# Side-chain choices in a minibinder against a DUF3783 protein

The starting design was a 77-residue minibinder with four helices, modelled against a DUF3783 domain-containing protein from Megamonas. The target sequence may represent one domain of that protein.

Target sequence: MKKNIQEMILLYNFTDELRLMEIKTLLEAMKIKVITVDKEEHYQKIGYLFGLKGFNKVQPTNEEVLNFEYELMMFHNFTKPRLDNVLKAMREKNLQVPICKAVVTTFNRFWSIARVCHALEKEHLAMQKQDA

Starting binder: MLEELKKRVKELLEKLKKEEISLAEVIVEMYKMLLSLKTKEDREKLFNFIRKYYRKVFKPEDFIYFSFMPVVEMEDN

Folding the sequences together gives this model.
Amino acid sequence: MKKNIQEMILLYNFTDELRLMEIKTLLEAMKIKVITVDKEEHYQKIGYLFGLKGFNKVQPTNEEVLNFEYELMMFHNFTKPRLDNVLKAMREKNLQVPICKAVVTTFNRFWSIARVCHALEKEHLAMQKQDA
Amino acid sequence: MLEELKKRVKELLEKLKKEEISLAEVIVEMYKMLLSLKTKEDREKLFNFIRKYYRKVFKPEDFIYFSFMPVVEMEDN
Repeated sequence: MKKNIQEMILLYNFTDELRLMEIKTLLEAMKIKVITVDKEEHYQKIGYLFGLKGFNKVQPTNEEVLNFEYELMMFHNFTKPRLDNVLKAMREKNLQVPICKAVVTTFNRFWSIARVCHALEKEHLAMQKQDA
Repeated sequence: MLEELKKRVKELLEKLKKEEISLAEVIVEMYKMLLSLKTKEDREKLFNFIRKYYRKVFKPEDFIYFSFMPVVEMEDN
């Protein structure tokens, strides 16, 4: 018996409201649950934001608001072909695909959005480095 | 041991490109490899190889990031 699997995408740090709504509309038309996160919730755990079992809401900290310059797009419960179809659909509608894209894993679901953003920013910089 | 892990990374990323293995499976396997390395230096070497090879087999606009930096930067303890 197959489990009911809900594809979910988390969107964080989208500052262009029209762009955000166009992306949300597209994803919802593809039957994907969209989670939009306010920038002030940077302290909150990925697992809680996705509604995963065993995650409780974390109280706000006095942590600095992260100066994350990129839009964040996180995928949960996607096959590779289905994820690729999302990116293709965005391109067909002339919606620029975010640079910082990640999937929820057994390890990063325990991290705050801020920690994920920091890790992805460092990974992006490393990916730009040429090691020929 | 590091050369064996680099060979394994190549195999995983080629399978991912061919859609023979899921993205989640690849990420978990590479994460386990990084955890198996006792020094930050070795983890950095493996991560640099992962980065270099990933760039060879995938287009930058299609990059999915793996969230590896915290494990790569872990202390040697």

Every structure and binding outcome described here was computed, and none was measured.

The binder laid the loop between its third and fourth helices along the target, making backbone hydrogen bonds to target Lys101 and Glu123. From this loop, Tyr65 reached between a target strand and the helix bearing His124 and Met127. The binder's third and fourth helices flanked that target helix, its second helix met target Val103 and Phe107, and its first touched target Lys80.

Each round compared a single binder mutation with the incumbent, the best design so far. Only mutations that produced a new incumbent were carried forward.

## Round 1: Phenylalanine 63 to arginine

Binder Phe63, in the interface loop, rested against target Met127 and made a backbone hydrogen bond to Lys101. According to the prediction, arginine made the binder worse at holding the target. Arg63 kept the backbone bond and formed a salt bridge with target Asp131, but left Met127. The charge pair probably did not repay the lost nonpolar contact.

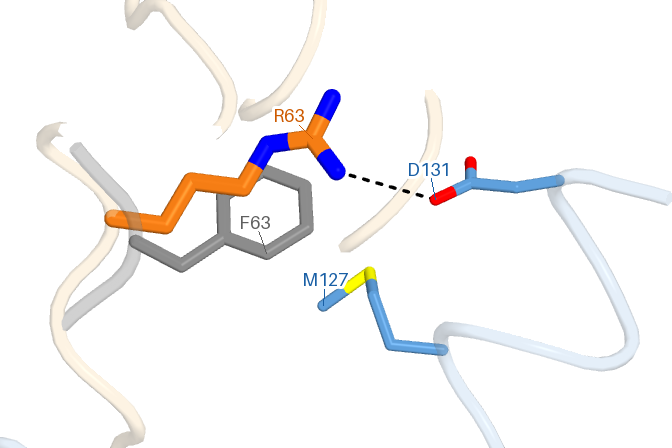
Phenylalanine 63 (gray) to arginine (orange), with target Met127 and Asp131 in blue. Here and below, any dashes link polar atoms that lie close in one sampled model; some don't hold up in repeat predictions, and the text doesn't count them.

## Round 2: Serine 67 to arginine

In the same loop, Ser67 hydrogen-bonded to target Asn108, touched Trp111 and made a backbone bond to Glu123. Predicted binding with arginine worsened greatly. Arg67 kept the backbone bond but lay against target Ala102 and Leu120, and contacts shifted across the binder's helices. A long, charged side chain was probably costly in these nonpolar surroundings.

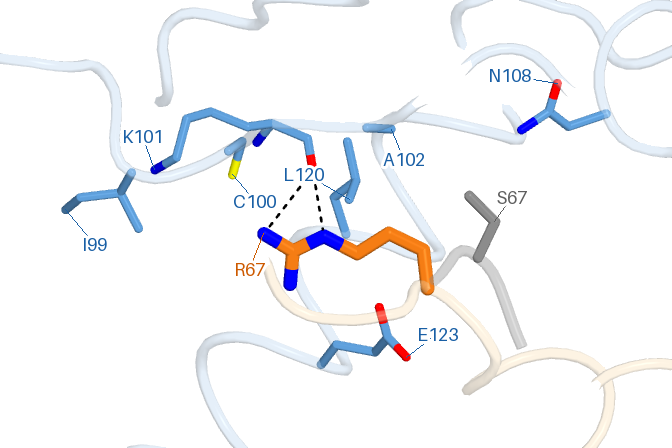
Serine 67 to arginine, with target residues including Ala102, Asn108, Leu120 and Glu123.

## Round 3: Glutamate 19 to asparagine

Glu19, in the loop after the binder's first helix, touched target Pro81 and lay near the negatively charged Asp84. The prediction marked the asparagine variant as probably a better binder, and it became the incumbent. Asn19 kept the Pro81 contact without carrying a charge, so relief of repulsion was the likely benefit.

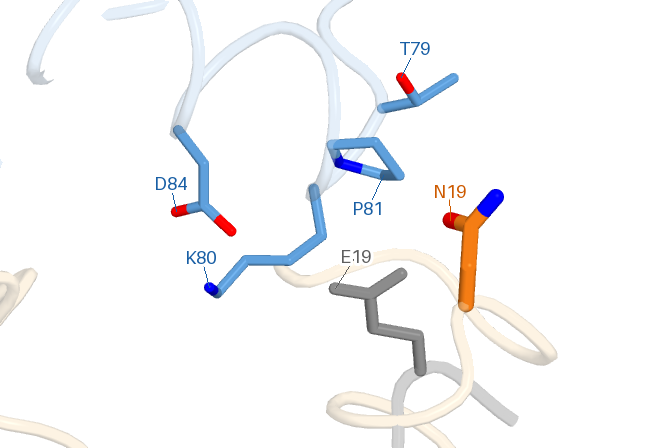
Glutamate 19 to asparagine, with target Thr79, Lys80, Pro81 and Asp84.

## Round 4: Lysine 52 to isoleucine

Lys52, on the binder's third helix, had reached the backbone of target Asp131 in the starting design but had no consistent partner in the incumbent. Isoleucine was predicted to leave the binder no better or worse at holding the target. Ile52 found no lasting contact either, which suggested that the position contributed little.

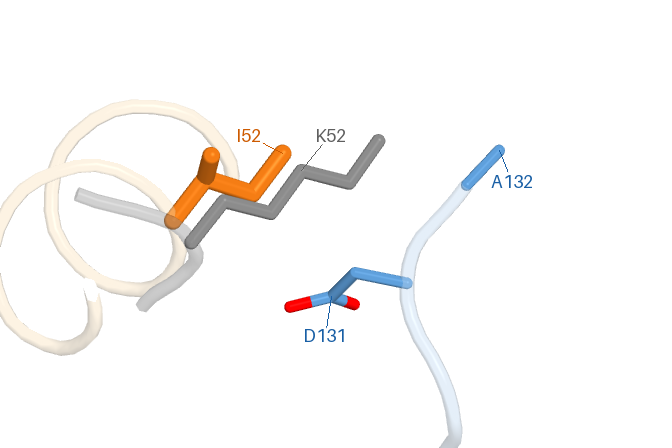
Lysine 52 to isoleucine, with target Asp131 and Ala132.

## Round 5: Phenylalanine 68 to tyrosine

Phe68, at the end of the binder's interface loop, lay against target Phe107 and made a backbone hydrogen bond to Glu123. Modelled binding with tyrosine worsened. Tyr68 only grazed Glu123, and both it and binder Ile27 lost contact with Phe107. The added hydroxyl may have been hard to accommodate in this nonpolar cluster.

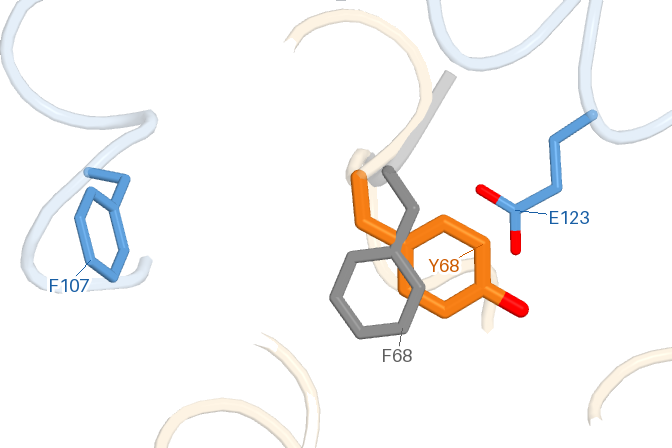
Phenylalanine 68 to tyrosine, with target Phe107 and Glu123.

## Round 6: Phenylalanine 68 to arginine

Arginine next replaced the same binder ring beside target Phe107 and Glu123. The variant was computed to be probably a far worse binder. It could not be placed reliably on the target, so no new contacts could be assigned. Together with the tyrosine result, this suggested that position 68 needed a nonpolar side chain.

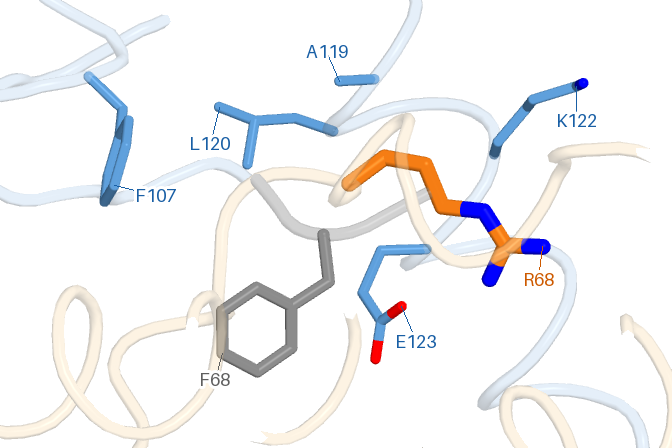
Phenylalanine 68 to arginine, with target Phe107, Ala119, Leu120, Lys122 and Glu123.

## Round 7: Phenylalanine 47 to tyrosine

Phe47, on the binder's third helix, leaned on target Glu123 and Ala126. According to the prediction, tyrosine neither strengthened nor weakened the binder's hold. Tyr47 only brushed those residues and target Met127, while binder Arg55 gained contact with Met127. The hydroxyl apparently found no useful partner in this setting.

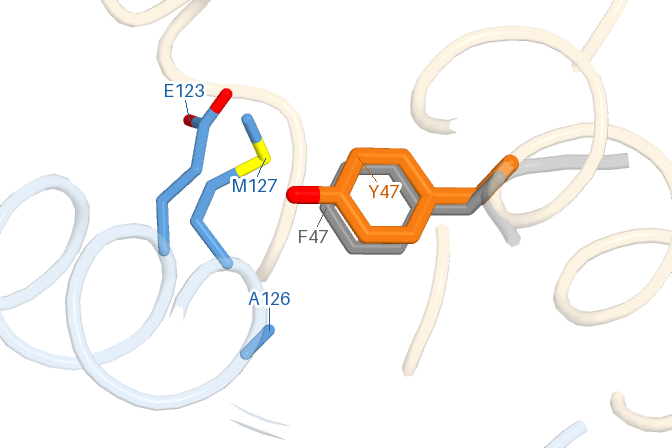
Phenylalanine 47 to tyrosine, with target Glu123, Ala126 and Met127.

## Round 8: Proline 70 to isoleucine

Pro70, near the start of the binder's fourth helix, sat against target Trp111 and Ala119. Predicted binding with isoleucine fell sharply. Ile70 kept both contacts and added target Arg115, but binder Ile27 and Arg51 lost their packing against target Phe107 and Ala126, respectively. Proline restricts the backbone and often suits a helix's first turn, so its geometry may have helped seat the whole binder.

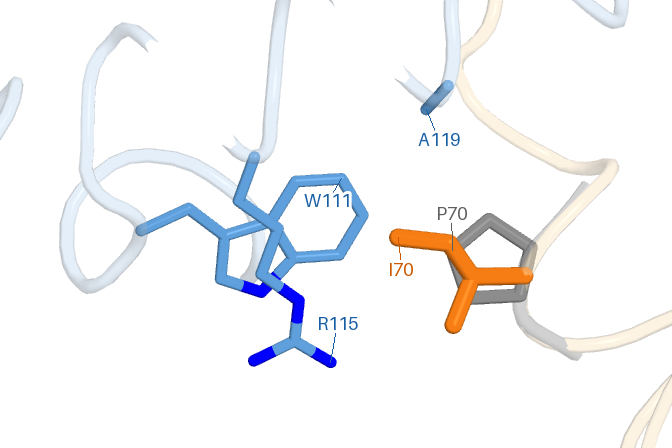
Proline 70 to isoleucine, with target Trp111, Arg115 and Ala119.

## Round 9: Isoleucine 64 to lysine

Binder Ile64, in the interface loop, nestled against target Leu83, Lys101 and Ala102. The prediction marked lysine as probably a neutral change. Lys64 left those partners and only skimmed target Glu123 and Met127, while the binder's second helix made new contacts with target Thr105, Phe107 and Trp111. These may have compensated, but the contacts did not clearly explain why so much rearrangement was tolerated.

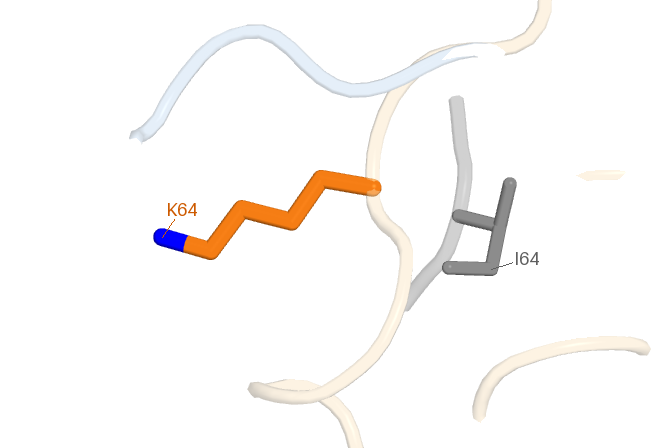
Isoleucine 64 to lysine, with the old binder overlaid on the new pose and no target residue near enough to draw.

## Round 10: Serine 67 to leucine

Leucine removed the hydroxyl of binder Ser67, which had bonded to target Asn108 beside Trp111. The binder was predicted to hold the target about as well as before. Leu67 touched both residues, as well as target Ala102, Val116, Ala119 and Leu120. The added nonpolar packing plausibly balanced the lost hydrogen bond.

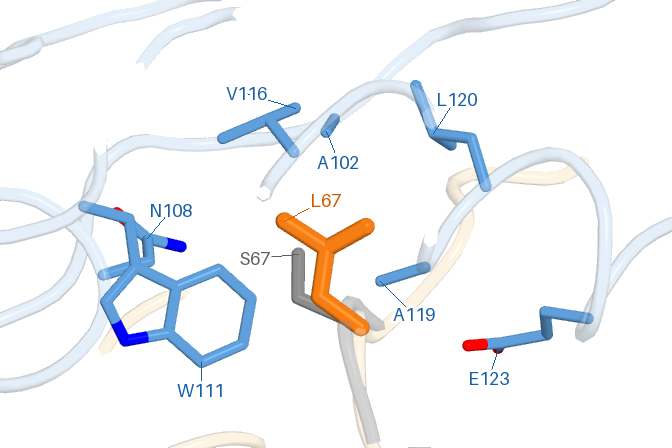
Serine 67 to leucine, with target Ala102, Asn108, Trp111, Val116, Ala119, Leu120 and Glu123.

## Round 11: Arginine 51 to lysine

Arg51, on the binder's third helix, lay across target Ala126 and Met127 and hydrogen-bonded to the Ala126 backbone. Computed binding with lysine held steady. Lys51 preserved that bond and the Met127 contact, so one long, positive side chain seemed able to stand in for the other.

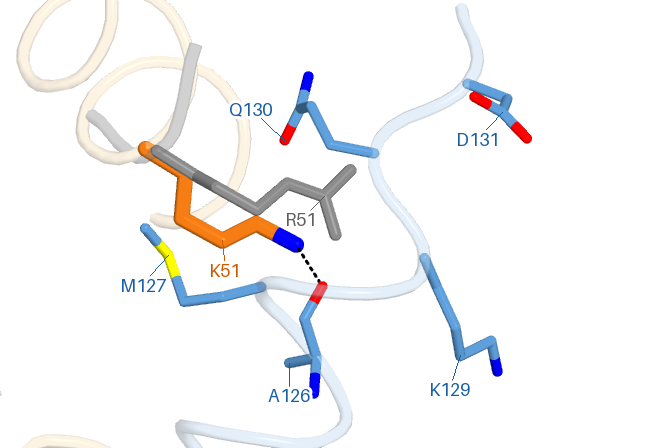
Arginine 51 to lysine, with target Ala126, Met127, Lys129, Gln130 and Asp131.

## Round 12: Serine 67 to phenylalanine

An aromatic ring replaced binder Ser67 beside target Asn108 and Trp111. The model indicated that this was probably a worse binder. Phe67 reached the same target residues as leucine had, but binder Ile27 parted from target Phe107, and binder Arg51 from target Ala126. The rigid ring was probably too bulky to fit without disturbing other parts of the interface.

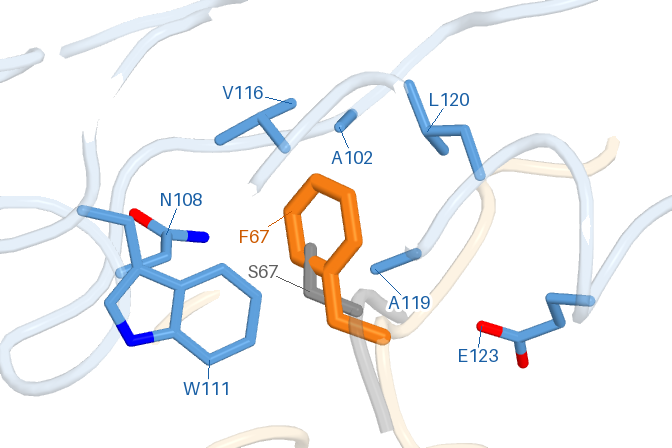
Serine 67 to phenylalanine, with target Ala102, Asn108, Trp111, Val116, Ala119, Leu120 and Glu123.

## Round 13: Serine 67 to isoleucine

Binder Ser67, still hydrogen-bonded to target Asn108 in the incumbent, was changed to isoleucine. According to the prediction, the binder's hold was no better or worse. Ile67 touched target Ala102, Trp111 and Leu120, while binder Ile27 lost target Phe107. The pocket appeared to accept medium-sized aliphatic side chains without rewarding them, and serine stayed.

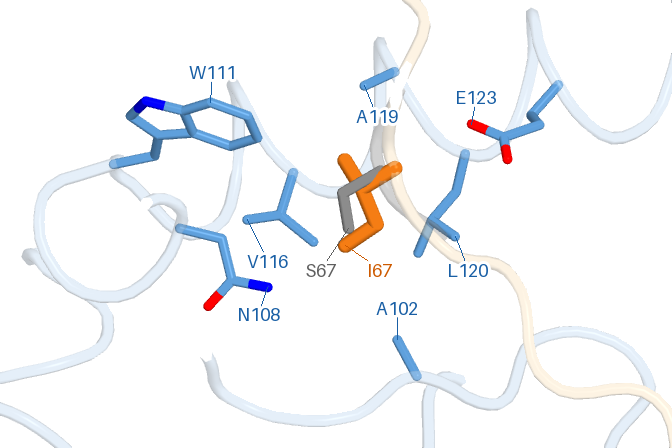
Serine 67 to isoleucine, with target residues including Ala102, Asn108, Trp111 and Leu120.

## Round 14: Tyrosine 31 to leucine

Tyr31, on the binder's second helix, rested against target Phe107. Predicted binding with leucine worsened. Leu31 still touched Phe107, and binder Leu35 joined it as Ile27 withdrew. An aromatic partner may have suited the target ring better, although the contacts alone did not establish this.

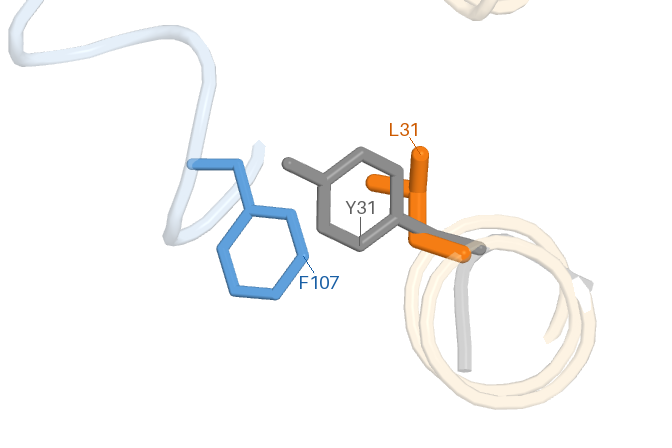
Tyrosine 31 to leucine, with target Phe107.

## Round 15: Arginine 51 to isoleucine

Binder Arg51 touched target Ala126 and Met127 and donated a hydrogen bond to the Ala126 backbone. The isoleucine variant was computed to be probably a better binder and became the incumbent, with Asn19 retained. Ile51 gave up the bond and settled against target Met127 and Gln130. Binder Asn48 gained a hydrogen bond to Gln130, and binder Arg55 met Met127. A compact nonpolar side chain may have let the two helices fit together more snugly.

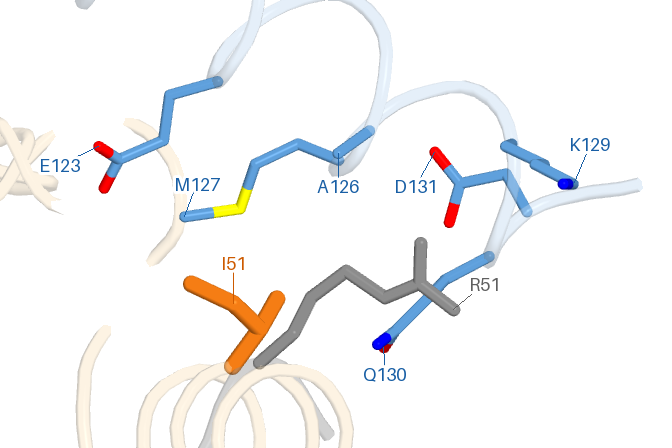
Arginine 51 to isoleucine, with target residues including Ala126, Met127 and Gln130.

## Round 16: Phenylalanine 47 to tyrosine

Binder Phe47 still leaned on target Glu123 and Ala126, but now had Ile51 one helical turn away. According to the prediction, tyrosine made the binder better at holding the target, and this variant became the incumbent. Tyr47 lay against Glu123 and hydrogen-bonded to it, while binder Glu61 gained a salt bridge with target Arg91. Because the same mutation had been neutral beside Arg51, its value appeared to depend on position 51, perhaps through the room left for the hydroxyl.

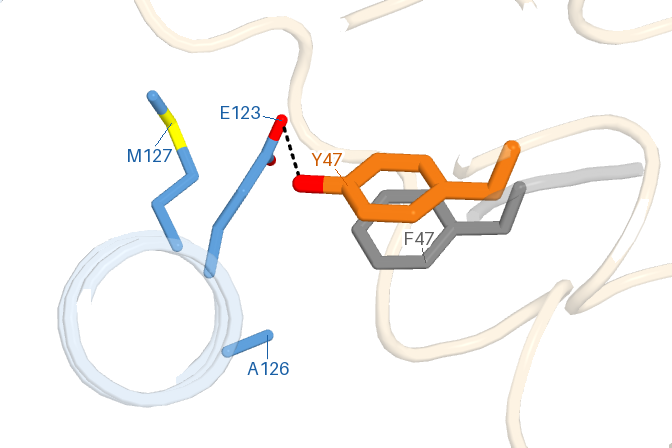
Phenylalanine 47 to tyrosine, with target Glu123, Ala126 and Met127.

## Round 17: Tyrosine 65 to glutamate

Binder Tyr65 was surrounded by target Ile99, Cys100, Leu120, Glu123, His124 and Met127, and hydrogen-bonded to His124. Modelled binding with glutamate worsened. Glu65 kept the backbone pairing with target Lys101, but its packing shrank to Leu120 and its charge lay near that of Glu123. An emptier pocket and repulsion probably both contributed.

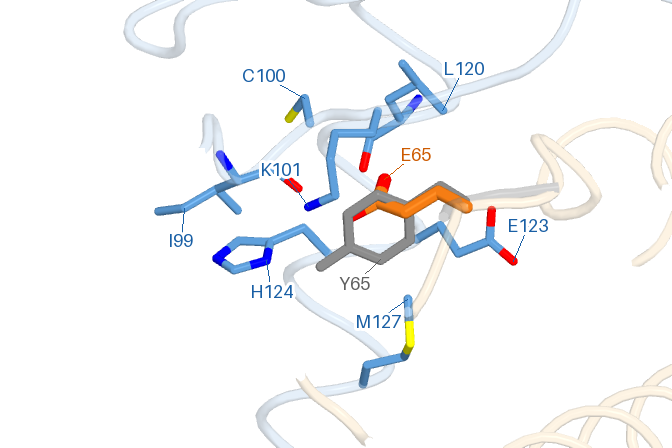
Tyrosine 65 to glutamate, with target Ile99, Cys100, Lys101, Leu120, Glu123, His124 and Met127.

## Round 18: Phenylalanine 63 to arginine

In the incumbent, binder Phe63 still rested on target Met127. The prediction marked the arginine variant as probably a worse binder. Arg63 retained only the backbone bond to target Lys101, and nearby binder Glu61 lost its salt bridge to target Arg91. As in round 1, the loss of nonpolar contact with Met127 was a likely cause.

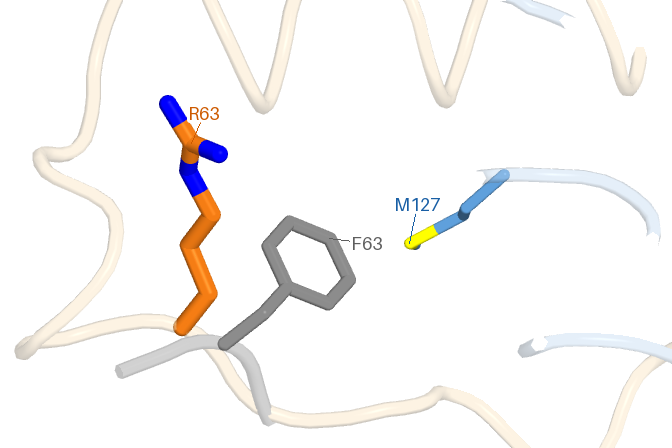
Phenylalanine 63 to arginine, with target Met127.

## Round 19: Phenylalanine 66 to valine

Binder Phe66, in the interface loop, engaged the target only through a backbone hydrogen bond to Glu123. Valine was predicted to leave the binder's hold about the same. Val66 kept that bond, which probably explained the tolerance. Binder Tyr47 lost its bond to Glu123 and binder Glu61 its salt bridge, a caution against treating either interaction as indispensable.

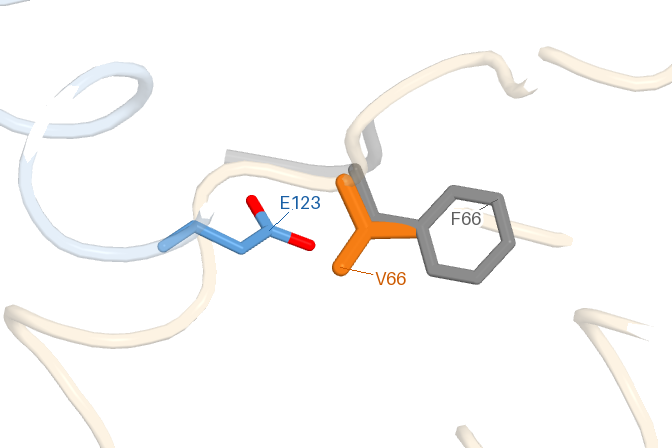
Phenylalanine 66 to valine, with target Glu123.

## The final design

The best design was the incumbent from round 16, which combined glutamate 19 to asparagine, arginine 51 to isoleucine and phenylalanine 47 to tyrosine. It was predicted to bind far better than the starting design, and its interface was modelled with confidence.

Final binder: MLEELKKRVKELLEKLKKNEISLAEVIVEMYKMLLSLKTKEDREKLYNFIIKYYRKVFKPEDFIYFSFMPVVEMEDN

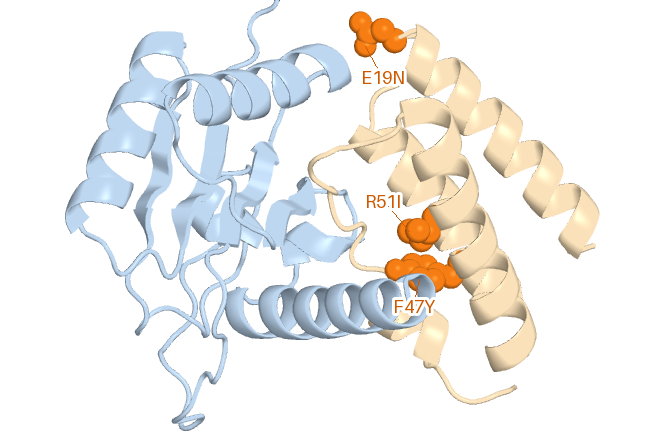
The final complex, with the target in pale blue, the binder in pale orange and the side chains that differ from the start as orange spheres.

## What this target wants from a binder

The predictions favored a binder loop that hydrogen-bonded through its backbone to target Lys101 and Glu123 and presented aromatic side chains: Phe63 against target Met127, Tyr65 in the pocket by target His124, and Phe68 against target Phe107. Binder Tyr31 at that same target ring and Pro70 beside target Trp111 were also preferred to their replacements.

Around this core, the predictions favored neutral asparagine at binder position 19 near target Asp84, nonpolar isoleucine at 51 against Met127 and, once that isoleucine was present, tyrosine at 47. Position 67 accepted serine, leucine or isoleucine, and positions 52, 64 and 66 tolerated the one mutation tried at each.

They disfavored arginine at binder position 63, glutamate at 65, phenylalanine at 67, tyrosine at 68 and leucine at 31. The largest predicted losses, and so the changes most to be avoided, came from arginine at 67 or 68 and from isoleucine in place of Pro70.